Design review: a 76-residue minibinder for a phage lysozyme

Target, a lysozyme from unclassified Caudoviricetes (possibly one domain of it): MKKTHIIVHCSDTPHSMKVTVGHLYQWHVVENGWSAIGYAYFIDQAGLTYKCRDLDGDGDVEDEIGAHARGFNRGSIGVCLEGRGTYTAEQLDALEFLLDDIRSRHGIPLDNVIGHRDVDPHKECPMMDVHKFVRRRG

Starting binder: QSEKEKLAEALFEAFKQGDEEAVLENIEEIADILYDDPEFLKSVADRVIEENKGNPENKYLVAIMKDSFSAAHSDR

Folding the sequences together gives this model.
Amino acid sequence: MKKTHIIVHCSDTPHSMKVTVGHLYQWHVVENGWSAIGYAYFIDQAGLTYKCRDLDGDGDVEDEIGAHARGFNRGSIGVCLEGRGTYTAEQLDALEFLLDDIRSRHGIPLDNVIGHRDVDPHKECPMMDVHKFVRRRG
Amino acid sequence: QSEKEKLAEALFEAFKQGDEEAVLENIEEIADILYDDPEFLKSVADRVIEENKGNPENKYLVAIMKDSFSAAHSDR
């Protein structure tokens, strides 16, 4: 499946709450009954990046069809930040590196790196201006 | 036949034909159009699961359908 977009999400949790890949698994797999976590990547408050959704077990989370943005799952790669709108310098540095890396691998233009709120009017996630973020050093 | 029943029949037929691209297209369209009818989505999913019990080659596609239909109306 050709990937044309990256969609940035957040866990929508307070800065003081620690969220792990284990919590994402609990919510998406255990509680919702999904086959895997819905996002391709998760970035915690320490700036550590985790691969998440790998239904076929091949280690490539970028070729998966996610469960993170209704109507956009086939053509997009989902990246989730721990928190809600206030992110550590480590998270933002990791996000910038990951987005540049994914864009390079898939030929995704900057205009197609967007937030969940940019494709779903009912969402505020990730509560940041992704368009401005990806251009912050240019 | 209602519009939602026509959408479901297209998905069932795509599974029967083994047309992976058509299955994926219909899953996404159904989830996008019918996200506010979770009972209908469940009924469609249950039928696809039942019809594909003996077909392990469709396991990946069934998983994508289940996740997409659930995520369409999930809060998380």

The site is made mostly of target loops. The binder's helix 2 lies along target Ile65, Arg70, Gly71, Asn73 and Arg74. Its helix 4 meets target Trp34, Ser35, Arg53, Leu55, Ile65, Ala67 and Arg70, and its tail reaches Trp27 and His28 in a target helix. All structures and binding effects described here are computed, and none is measured.

Round 1. The swap is L24E, in helix 2, where the binder's Leu24 rests against target Ile65 and Arg74. After L24E, the binder is predicted to bind more tightly. Glu24 keeps both contacts and adds a salt bridge to Arg74, while the binder's Glu28 comes into contact with target Asn73. Glutamate probably suits this spot because its carbon stem can stand in for leucine while its tip pairs with the arginine. This variant becomes the running best.

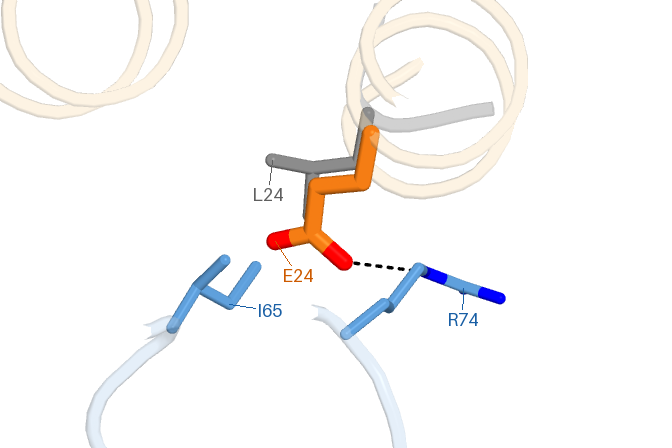
L24E beside target Ile65 and Arg74, with the old side chain in gray, the new one in orange and the target's residues in blue. Each close-up shows one of several predicted models, with close polar atoms joined by dashes; the text goes by what most predictions agree on, which may be fewer bonds.

Round 2. D32N and Y35H go in together. The binder's Asp32, in helix 2, forms a salt bridge with target Arg70 and touches Gly71, and Tyr35, in the following loop, leans on Arg70. Swap in this pair and the binder ends up weaker in the prediction. Neutral Asn32 keeps the Gly71 contact but loses the salt bridge, and His35 still meets Arg70 with a smaller ring. Either change could be responsible, and neither is kept.

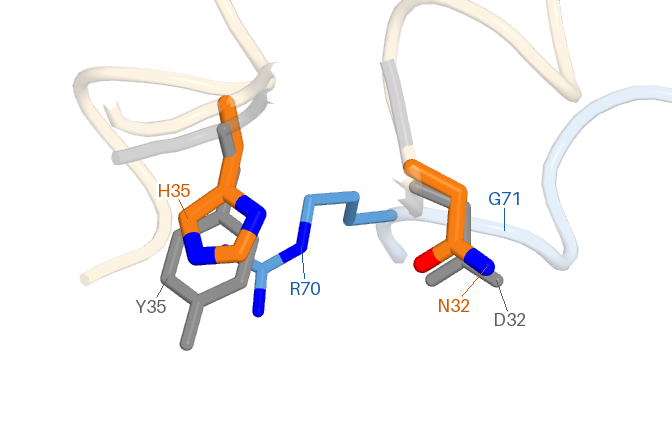
D32N and Y35H with target Arg70 and Gly71.

Round 3. A71I and A72W replace neighboring alanines in helix 4. The binder's Ala71 sits against target Trp34 and Ala67, and Ala72 against target Arg70. Set against the running best, the pair is predicted to bind far worse. The model cannot place this binder reliably, so there are no new contacts to read. The helix may lie too close to the target for this much bulk, though the two swaps cannot be separated. Both alanines stay.

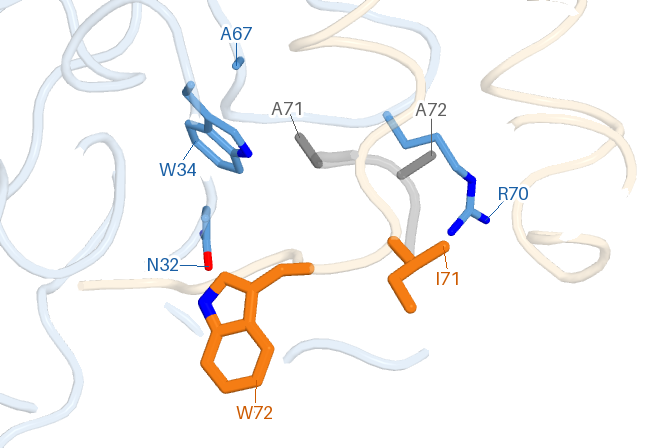
A71I and A72W laid onto the earlier design's pose, with target Asn32, Trp34, Ala67 and Arg70.

Round 4. D32N returns, paired with S68V. The binder's Asp32 has its salt bridge to target Arg70 and its contact with Gly71, while Ser68, in helix 4, only grazes target Gly66 and Asn73. In this variant, the binder's modelled hold on the target is stronger. Asn32 again gives up the salt bridge, and Val68 lightly brushes target Ile65 as well as Gly66 and Asn73. Elsewhere, binder Glu21 gains a salt bridge to target Arg74, Glu28 a hydrogen bond to Asn73, and Ile64 a contact with Leu55. The helices may be seating better, but neither swap can take the credit alone. Both enter the running best.

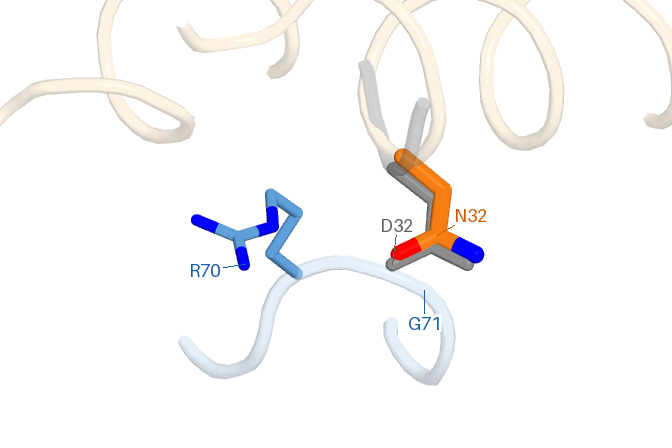
D32N with target Arg70 and Gly71.

Round 5. A single change, R76Q, is made at the binder's C-terminus. Arg76 lies against target Trp27, and its backbone hydrogen-bonds to target His28. The predicted outcome for binding is a steep decline. Gln76 loses both interactions and makes only a glancing contact with target Arg70. Arginine's flat, charged end suits an aromatic face such as tryptophan's, and it may be what holds the tail in place. Arg76 stays.

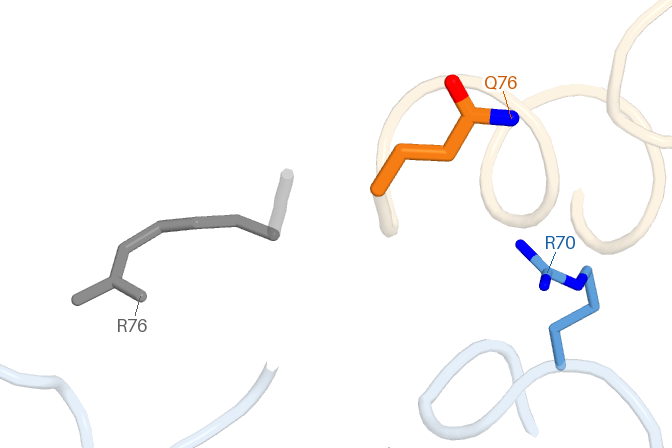
R76Q with target Arg70, the old binder laid onto the new pose.

Round 6. E21S and E25D alter helix 2, where the binder's Glu21 and Glu25 each form a salt bridge with target Arg74 and Glu25 also lies against it. The computed result is much weaker binding, with no dependable placement on the target. Serine removes one charge and aspartate shortens the reach of the other, so the acidic cluster around Arg74 plausibly suffers. Both also favor a helix less than glutamate does. The pair is dropped.

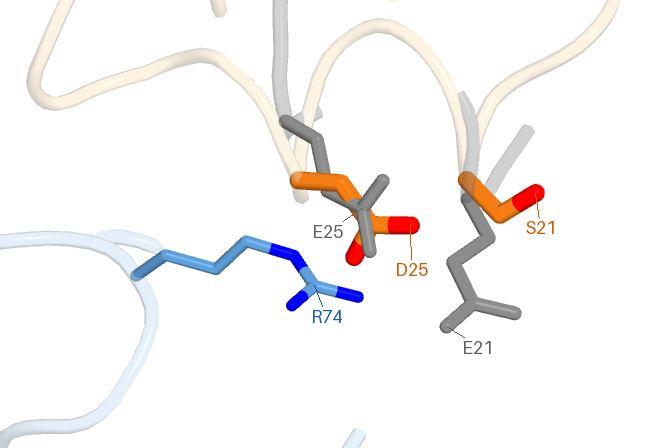
E25D and E21S laid onto the earlier design's pose, with target Arg74.

Round 7. The swaps are E24D and I64G. The binder's Glu24 touches target Ile65 and pairs with Arg74, while Ile64, in helix 4, covers target Leu55 and Ile65. After these swaps, the binder is expected to bind far more loosely, and the model settles on no trustworthy arrangement. Both take carbon away from the target's hydrophobic patch, and glycine may also loosen helix 4. Their shares of the loss are unknown, and neither is kept.

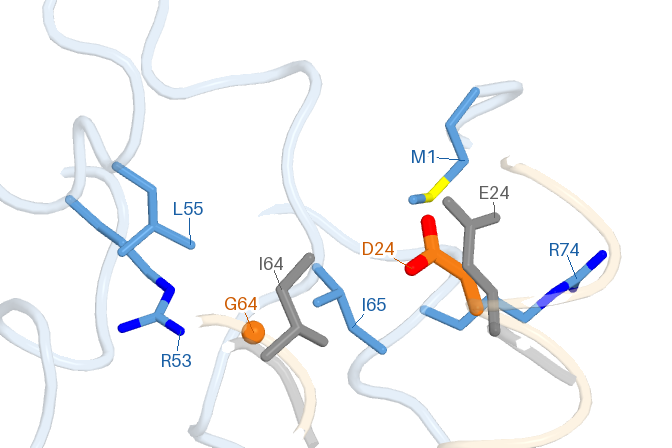
E24D and I64G with target Met1, Arg53, Leu55, Ile65 and Arg74.

Round 8. Y60R and S70G both fall in helix 4. The binder's Tyr60 rests on target Leu55 and Asp56, and Ser70 sits against target Trp34 and hydrogen-bonds to it. With these swapped in, the binder ends up much weaker by prediction. Arg60 only skims target Asp63, Glu64 and Ile65, forming no salt bridge despite the nearby acids. Gly70 loses the hydrogen bond and hardly reaches Trp34. Weakened contact at either position could explain the result, and the running best stands.

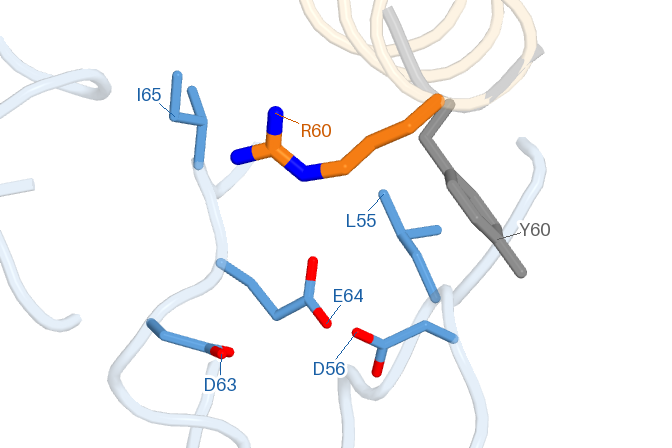
Y60R with target Leu55, Asp56, Asp63, Glu64 and Ile65.

Round 9. E24F and E28R go into helix 2. The binder's Glu24 meets target Ile65 and Arg74. Glu28 nestles against target Gly71, Phe72 and Asn73, hydrogen-bonding to the backbone of Gly71, Asn73 and Arg74 and to the Asn73 side chain. Compared with the running best, the predicted binding is far worse, and no credible docked structure emerges. A carboxylate can accept hydrogen bonds from a loop's backbone amides, whereas arginine's side chain donates them and brings positive charge near Arg74. Phenylalanine, for its part, cannot form the salt bridge. Either mismatch may be to blame, and both glutamates stay.

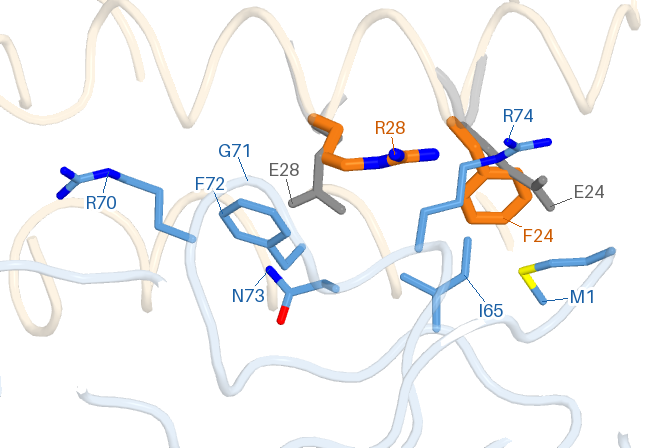
E28R and E24F laid onto the earlier design's pose, with target Ile65, Arg70, Gly71, Phe72, Asn73 and Arg74.

Round 10. Y35W and A71L enlarge two binder residues: Tyr35, which leans on target Arg70, and Ala71, which faces target Trp34 and Ala67. In this variant, the computed hold on the target is weaker. Trp35 still meets Arg70, and Leu71 extends its contacts to target His68 and Ala69. However, the backbone of binder Ala72 loses a hydrogen bond to Arg70. The added bulk may nudge the helix out of position, and touching more of the target does not make up for the changes. Neither swap is kept.

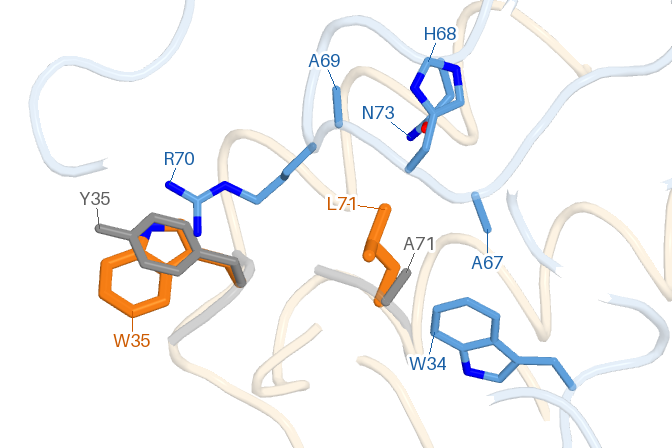
A71L and Y35W with target Trp34, Ala67, His68, Ala69 and Arg70.

Round 11. Two changes are made to the binder, E24D and D75E. Glu24 contacts target Ile65 and forms its salt bridge with Arg74, while Asp75, in the tail, has no lasting contact with the target. The expected outcome for binding is a decline. Asp24 still touches both partners but loses the salt bridge, and Glu75 just brushes target Lys123. Aspartate's shorter reach is the likelier cause, although D75E cannot be ruled out. The pair is discarded.

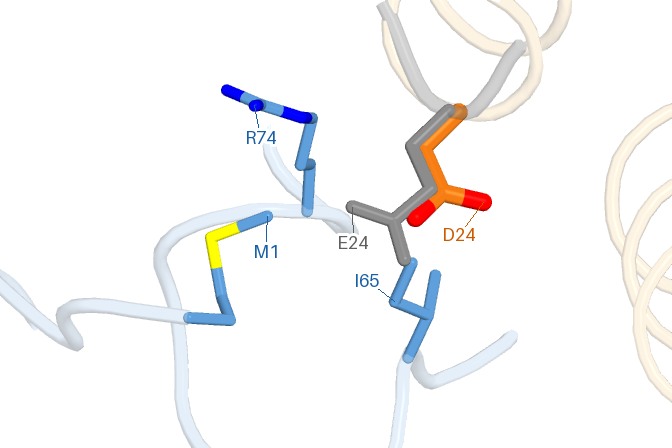
E24D with target Met1, Ile65 and Arg74.

Round 12. The swaps are E25R and R76K. The binder's Glu25 pairs with target Arg74, and Arg76 engages target Trp27 and His28. The computed result is much weaker binding to the target. Arg25 puts a positive charge close to Arg74, and binder Glu24 and Glu28 lose their close contact with target Arg74 and Phe72, respectively. Lys76 leaves Trp27 and His28, its backbone bonding to target Lys123 instead. Repulsion and a displaced tail may both contribute, and charge alone does not seem to hold position 76 in place. Neither swap carries forward.

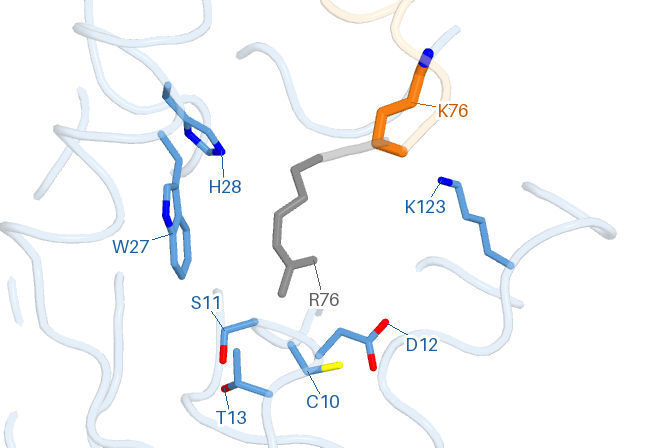
R76K with target Ser11, Trp27, His28 and Lys123.

Round 13. E20V and Y60K are tried together. The binder's Glu20, in helix 2, makes no regular contact with the target, and Tyr60 rests on target Leu55 and Asp56. After these swaps, the binder is predicted to bind more tightly. Val20 also stays clear of the target, while Lys60 keeps the Leu55 contact and forms salt bridges with target Asp56 and Glu64. The gain comes even though binder Glu21 loses its salt bridge to target Arg74 and Ala72 its backbone bond to Arg70. Lysine's carbon stem and charged tip plausibly match this mixed hydrophobic and acidic patch, though the swap is not tested alone. Arginine made no such bridges in round 8, albeit alongside S70G. Both swaps join the running best.

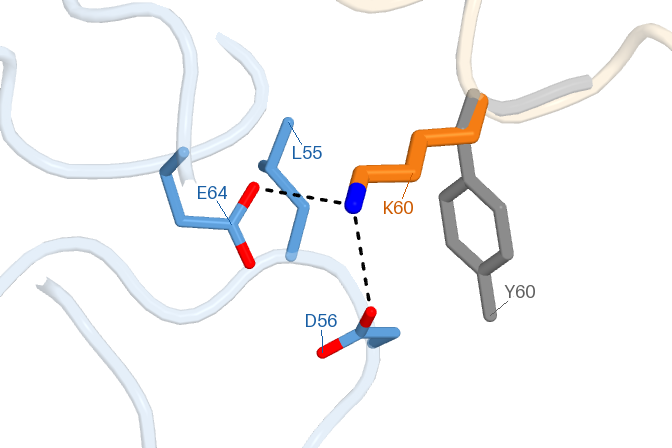
Y60K with target Leu55, Asp56 and Glu64.

Round 14. Y35H is combined with R76Q. The binder's Tyr35 leans on target Arg70, and Arg76 meets target Trp27 and His28. Swap in both and the binder is predicted to end up much weaker. His35 still touches Arg70 and binder Ala72 regains its backbone bond to that residue, but Gln76 trades Trp27 and His28 for a backbone bond to target Lys123. The tail's shift echoes round 12, though the smaller ring could also matter. Both swaps are dropped.

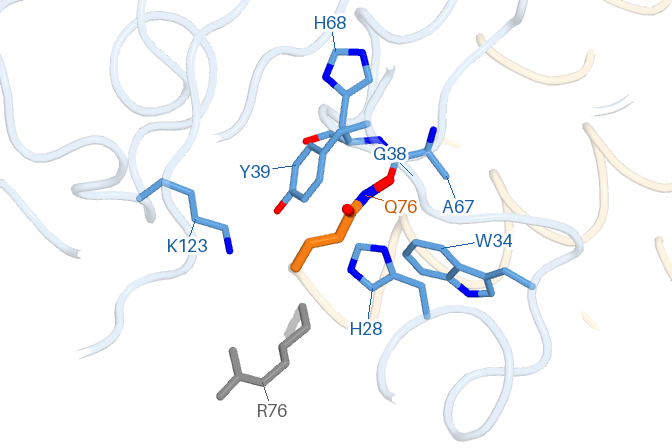
R76Q with target His28, Trp34, Tyr39, His68 and Lys123.

Round 15. Y35H is tried alone, replacing the binder tyrosine that lies against target Arg70. Relative to the running best, modelled binding is far worse. His35 keeps the contact and binder Ala72 recovers its backbone bond to Arg70, so the contacts do not explain the loss. Tyrosine's electron-rich ring may simply be a better partner for arginine. This suggests that Y35H also contributes in rounds 2 and 14. Tyr35 stays.

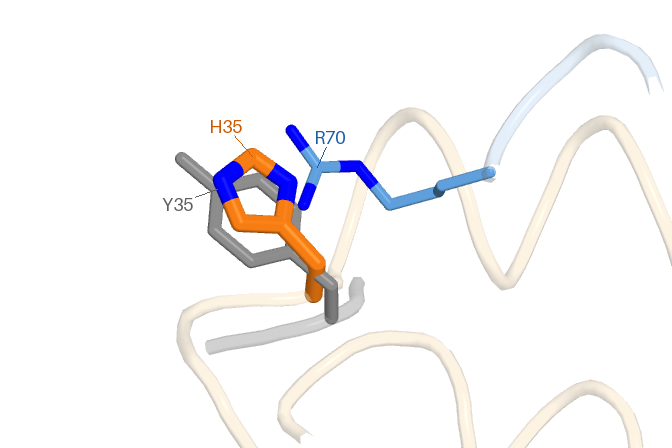
Y35H with target Arg70.

Round 16. R76Q is tried alone on the present running best, where the binder's Arg76 still lies against target Trp27 and bonds to His28. In the R76Q variant, the predicted hold on the target is weaker, a smaller loss than in round 5. Gln76 makes only faint contact with target His28, Tyr39 and His68. Every replacement tried here loses Trp27, which supports the inference that arginine anchors the tail on that ring. The swap is not kept.

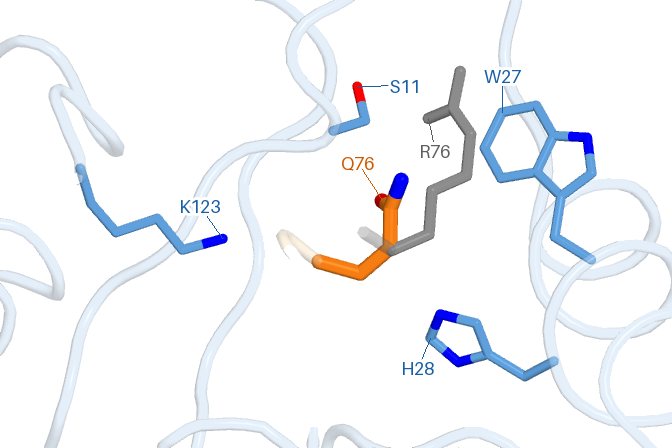
R76Q with target Ser11, Trp27, His28 and Lys123.

The best design overall comes from round 13 and carries E20V, L24E, D32N, Y60K and S68V. It is predicted to bind far better than the starting binder, and its interface is modelled with confidence.

Final binder: QSEKEKLAEALFEAFKQGDVEAVEENIEEIANILYDDPEFLKSVADRVIEENKGNPENKKLVAIMKDVFSAAHSDR

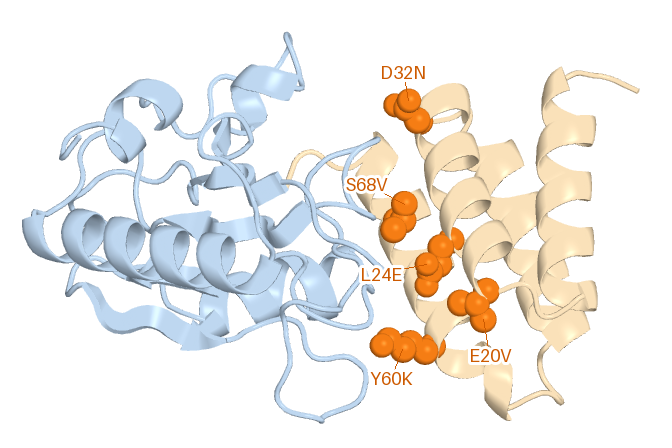
The whole final complex, with the target in pale blue, the binder in pale orange and the side chains that differ from the start as orange spheres.

On helix 2, the predictions favor glutamates at binder positions 24 and 25, long enough to pair with target Arg74, and at 28, to accept hydrogen bonds from the target loop running from Gly71 to Arg74. Target Arg70 is best met by tyrosine at binder position 35, while a salt bridge from position 32 appears dispensable. At the tail, arginine at 76 is favored against target Trp27.

On helix 4, the favored design has lysine at 60 for target Asp56 and Glu64, and hydrophobic Ile64 over target Leu55 and Ile65. Small Ser70 and Ala71 fit against target Trp34, and Ala72 against Arg70. Binder Asp67 bonds with target Ser35 and Arg53, but is never varied.

The predictions argue most directly against histidine at binder position 35 and glutamine at 76, each tested alone. On the less certain evidence of paired swaps, they also disfavor shortened acids or positive charges near target Arg74, glycine in helix 4, and bulky side chains at binder positions 71 and 72.